Our target is a helix-turn-helix domain-containing protein from Paenibacillaceae.

Here is the target sequence: MTKKLGQDFVEFMEEANQIPEVKEYLTSFSVVIGDLVMARRLQLGWTQKQLAERADTTQARISQIEAAHEGVKMGTINKVFKALGLSNINPEYREDAAGKQFIGI

And here is the starting minibinder: SNFSNLKGLSPAELKLAAEVYRDLMLLESLVEQGEELKKAGIPVPEAMLEDLENLYKRLEKNAPEFTERIDELRKFIDSYQ

Structure prediction before any mutation:
Amino acid sequence: MTKKLGQDFVEFMEEANQIPEVKEYLTSFSVVIGDLVMARRLQLGWTQKQLAERADTTQARISQIEAAHEGVKMGTINKVFKALGLSNINPEYREDAAGKQFIGI
Amino acid sequence: SNFSNLKGLSPAELKLAAEVYRDLMLLESLVEQGEELKKAGIPVPEAMLEDLENLYKRLEKNAPEFTERIDELRKFIDSYQ
């Protein structure tokens, strides 16, 4: 007999948090966009269907965006963020990855 | 296998593990938000309940080994009425 469910859950969360591939996924563009859409939609009190109606798209497409599916067209993402009232995006970059500008300067 | 040894996973299995990790983080975040609403006497919004249901379905498909924990979190929200 094991306590596998409770211990397995804690072990998974601790181990996954240390894996570089998990960190890379969580900071990927698709995940960042999906997180932003979900968080803002909930702040507005909207279901996925209600957002879809305002963005002139389908609930299935909203679900794909929020689940970070990579096959969603930028045109759809544009309509969704317009419906959510996006005014600006302020990205952050890793300093060590950006390094020097060696492609011109 | 399931997620008992993440060190030996293929790239595809690591992607699934990362997706499960994100969904578990989202689920716990929504439960925490629901707890704060309960403390404030505010009903949990329909949109949040729908999001929780979608997360449950996705996690049941992708990580059935965590079903008991997932069910515990779901029952919390259901108890809110």

Every structure and outcome that follows is computed, and none is measured.

Our first mutant is F3->W, in a binder loop. Note that it is expected to leave the complex about as strong as it is with the starting design, our initial baseline. Either ring rests against target F12, so the larger tryptophan finds no new partner. Binder A47 picks up target W46, but the baseline stays.

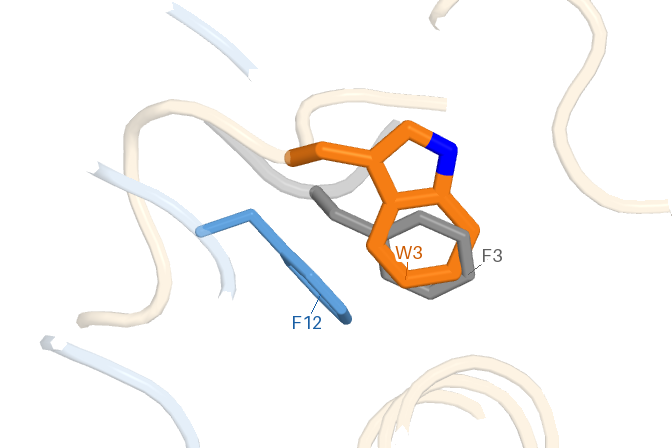
F3->W beside target F12, with the old side chain in gray, the new one in orange and the target in blue. Only one of the repeated predictions is pictured each time, with dashes for its possible hydrogen bonds; the text goes by what most predictions agree on, which may be fewer bonds.

With L6->S included, the binder is predicted to track the baseline closely. This loop leucine touches target F12, E15, A16 and I19, while serine makes no lasting contact. Binder F3 also lets go of target F12, and binder L14 of target I19. The contacts don't explain why these losses cost so little. We keep leucine.

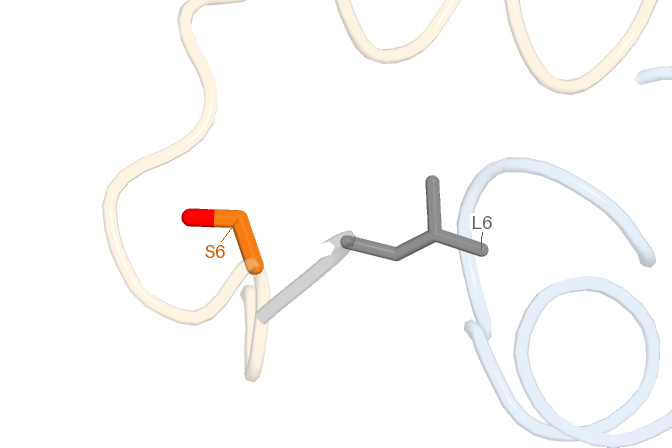
L6->S, with the old binder superimposed on the new pose.

According to the structural model, A47->L in the binder's second helix decreases binding. Alanine sits against target T47. Leucine also reaches target G45, and binder A17 gains target F12. Added contact need not help, then, and perhaps this target loop accommodates a small side chain more comfortably.

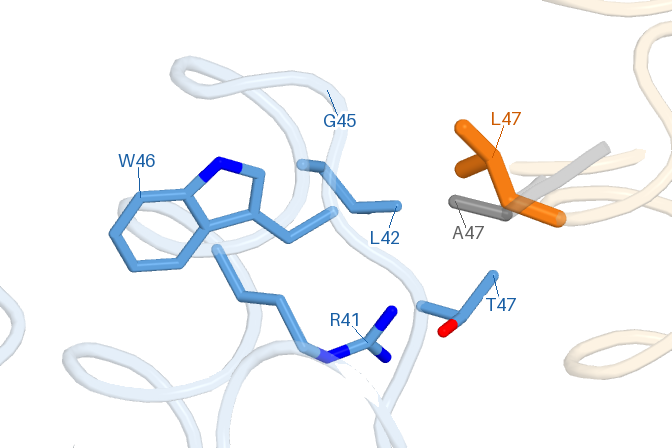
A47->L with target R41, L42, G45, W46 and T47.

The binder with R69->F, in the third helix, is predicted to bind more avidly than the baseline. Arginine lies against target F9, and phenylalanine keeps that contact while adding target L5. Both partners are hydrophobic, so an aromatic ring plausibly suits them better than a charged side chain. This mutant becomes the baseline.

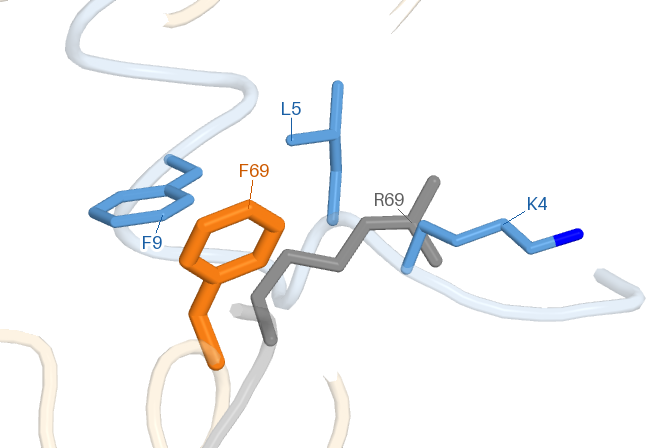
R69->F with target K4, L5 and F9.

Now, when it comes to D51->T in the second helix, predicted binding gets better. Aspartate touches target M38 and forms a salt bridge with target R41, but it also sits near the negative charge of target E66. Threonine keeps M38, hydrogen-bonds to R41 and adds target L42. The likely benefit is less repulsion and more nonpolar contact, with R41 still partnered. Nearby, binder A47 gains target W46, and binder E50 hydrogen-bonds to the backbone of target Q48. We carry this substitution forward too.

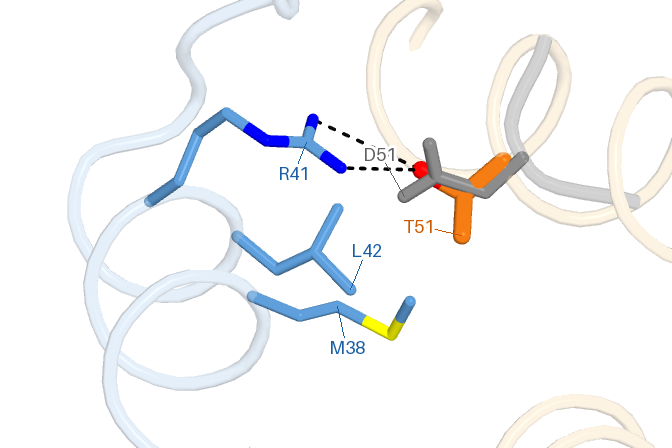
D51->T with target M38, R41 and L42.

Note that L73->F, in the third helix, is expected to weaken the complex. Leucine only grazes target M1, and phenylalanine has no consistent target partner. Binder V31 loses M1 as well, although new contacts form with target L42 and Q48. The bulkier ring may disturb the packing around the target's N-terminus.

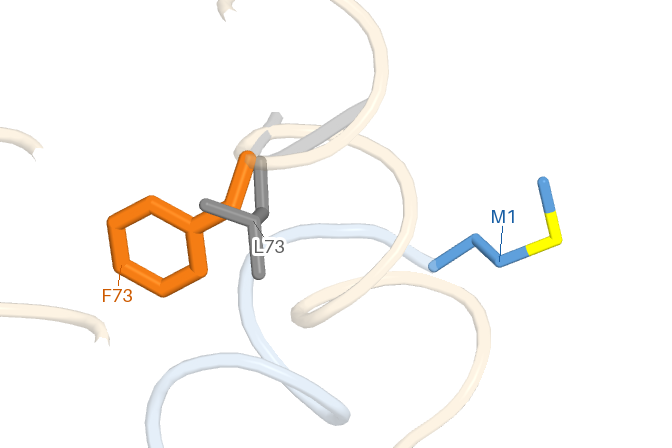
L73->F near target M1.

With E35->D in the first helix, we expect the binder to keep pace with the baseline. Glutamate hydrogen-bonds to the backbone of target M1, and the shorter aspartate loses that hold. The bond seems to contribute little, and the baseline stands.

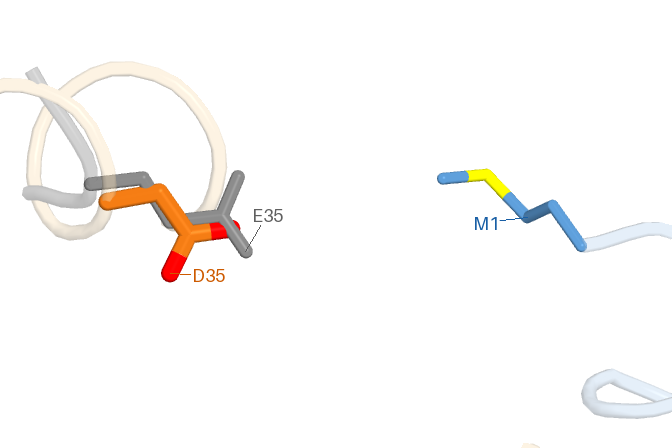
E35->D near target M1.

According to the model, V31->I, also in the first helix, leaves binding essentially unaffected. Both branched, nonpolar side chains touch target M1, and the extra carbon brings no new partner. Valine stays.

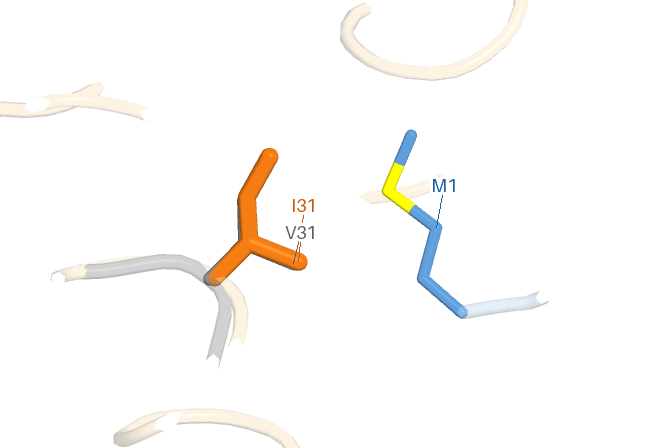
V31->I beside target M1.

The binder with E68->D, in the third helix, is predicted to bind about as avidly as the baseline. Glutamate lies against target L5 and G6, but close to the like charge of target D8. Aspartate merely brushes L5. Lost packing and relieved repulsion may cancel out, and we keep glutamate.

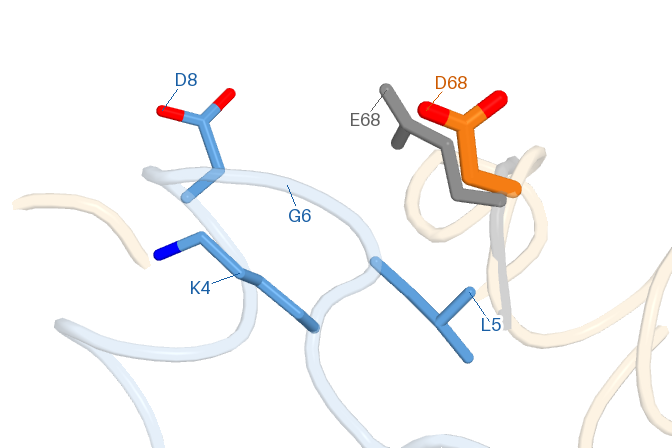
E68->D with target K4, L5, G6 and D8.

Now, when it comes to L6->E, modelled binding gets worse. Glutamate gives up leucine's contacts with target F12, E15, A16 and I19, including a backbone hydrogen bond to E15. Binder F3, A47 and F66 lose target F12, T47 and F9, respectively. Remember that serine also vacates this patch without a clear penalty, though on an earlier baseline. So the trouble may be the negative charge, which would suit neither the hydrophobic surface nor target E15.

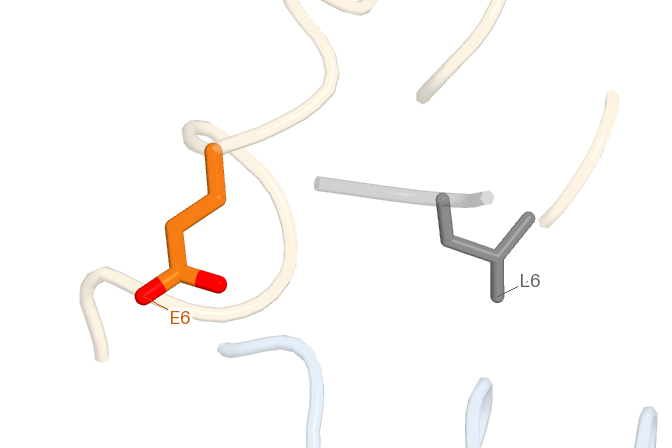
L6->E, with the old binder superimposed on the new pose.

Note that F66->T, in the loop before the third helix, is expected to weaken the complex greatly. Phenylalanine nestles against target D8, F9 and F12, while threonine holds none of them. It is probably too small and polar to replace a ring among aromatic neighbours. A new salt bridge from binder E35 to target K4 does not make up the difference.

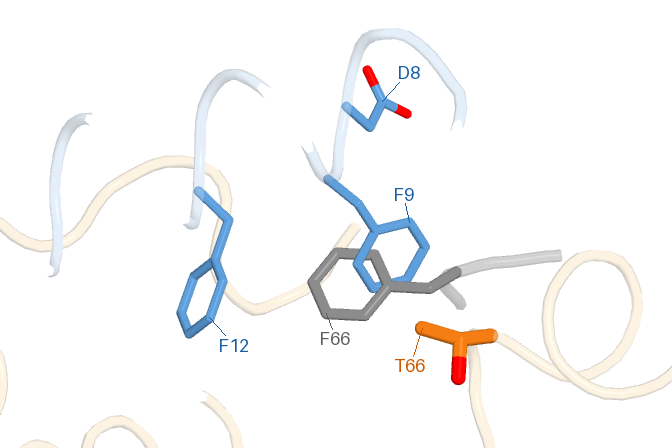
F66->T with target D8, F9 and F12.

With E19->Q included in the first helix, the binder is predicted to stay level with the baseline. Both side chains lean on target Y25, which suggests that this contact depends little on charge. The substitution is not carried forward.

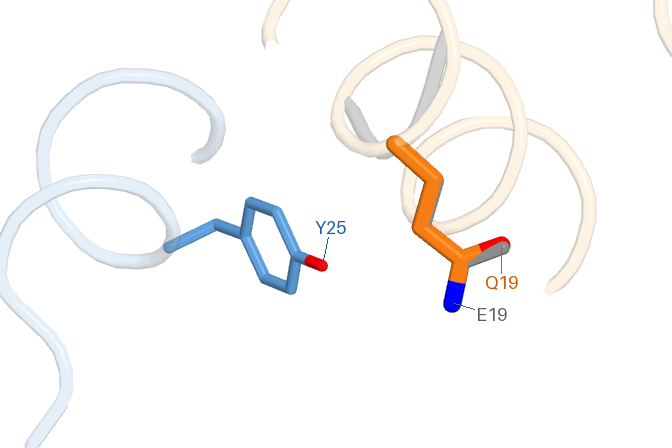
E19->Q beside target Y25.

According to the structural model, Y21->F in the first helix leaves binding about the same. Both rings contact target F12, M13, A16, N17, V22 and L26. Removing the hydroxyl costs the hydrogen bond to N17, so that bond appears dispensable when the packing is preserved. Tyrosine stays.

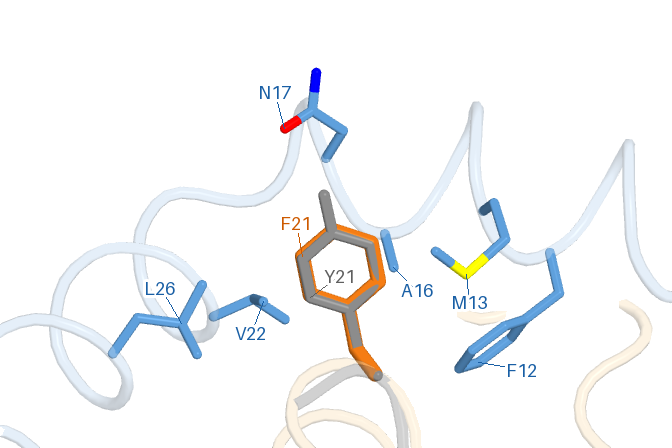
Y21->F with target F12, M13, A16, N17, V22 and L26.

The binder with L24->M, again in the first helix, is expected to bind more avidly than the baseline. Both residues touch target F9, F12 and M13, so their partners alone don't explain it. Elsewhere, binder E28 gains target L5 and F9, and binder L55 gains target M38, while binder F66 loses F9. Flexible, unbranched methionine may let the surfaces settle together differently. This is our new baseline.

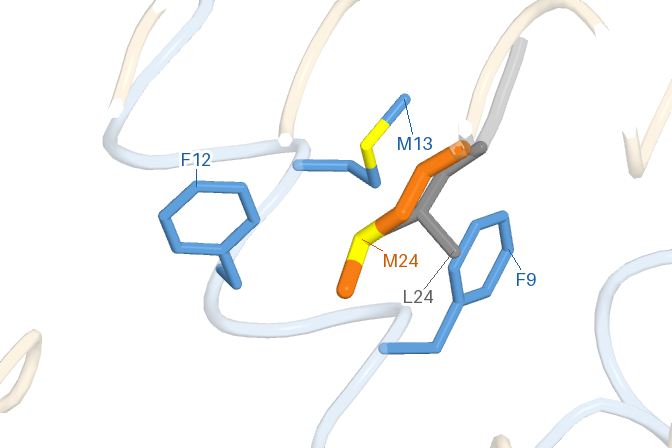
L24->M with target F9, F12 and M13.

Now, when it comes to Y21->H, predicted binding stays about where it is. Histidine keeps target F12, M13, A16 and V22 and the hydrogen bond to target N17, but no longer reaches target L26. Binder M25 picks up L26, perhaps compensating for the smaller ring. Again we keep tyrosine.

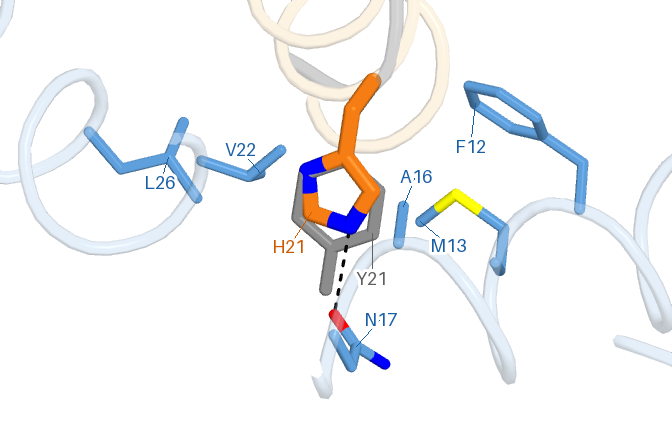
Y21->H with target F12, M13, A16, N17, V22 and L26.

Note that R22->K, in the first helix, is expected to weaken the complex. Lysine preserves the contacts with target Y25, L26 and V31 and the salt bridge to target D35, but lacks arginine's hydrogen bond to the backbone of target E66. Arginine's broad guanidinium group may matter because it can engage both sites at once. Other contacts shift too, including the loss of binder T67's backbone bond to target D8, so the cause is uncertain.

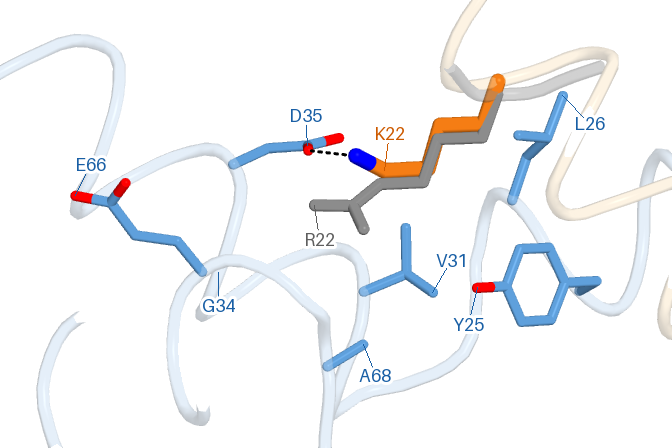
R22->K with target Y25, L26, V31, D35 and E66.

With E50->I in the second helix, the binder is predicted to track the baseline closely. Glutamate rests against target T47, which isoleucine only skims, and binder R58 loses target A67. Neither contact seems decisive, and the baseline stands.

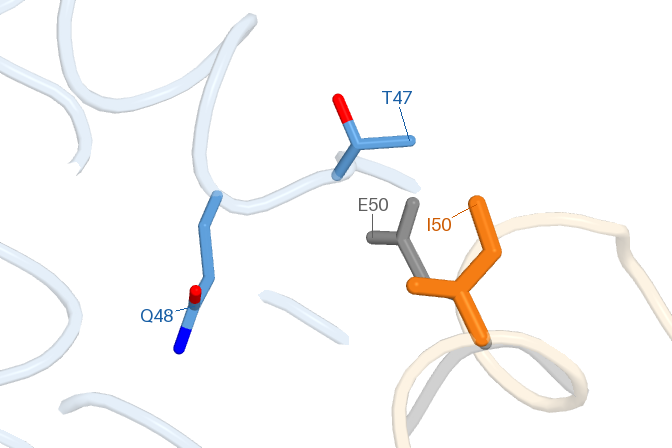
E50->I with target T47 and Q48.

The best design overall is therefore L24->M + D51->T + R69->F. It is predicted to bind far better than the start, and its interface is modelled with confidence.

Here is its sequence: SNFSNLKGLSPAELKLAAEVYRDMMLLESLVEQGEELKKAGIPVPEAMLETLENLYKRLEKNAPEFTEFIDELRKFIDSYQ

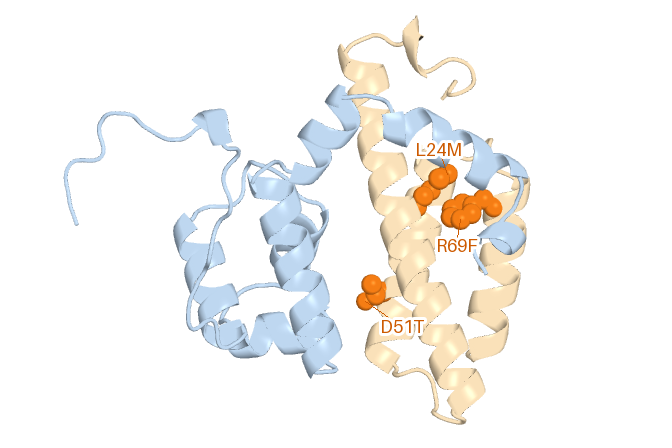
The whole final complex, with the target in pale blue, the binder in pale orange and the side chains of L24->M + D51->T + R69->F as orange spheres.

So what does this target want from a binder? The predictions favor hydrophobic cover for target L5, F9, F12 and M13, supplied by phenylalanine at binder positions 66 and 69 and methionine at 24. Binder position 21 extends that cover, and tyrosine, phenylalanine and histidine all serve about equally there.

Around the target's charged residues, the predictions favor arginine at binder position 22, linking target D35 and the backbone of target E66. At binder position 51 they favor neutral threonine, which hydrogen-bonds to target R41 while touching target M38 and L42. Binder positions 3, 19, 31, 35, 50 and 68 tolerate the substitutions tried.

Above all, the predictions argue against trading binder F66 for a small polar residue. They also disfavor lysine at binder position 22, extra bulk at 47 or 73, and a negative charge at 6 or 51, where the target has acidic residues of its own nearby.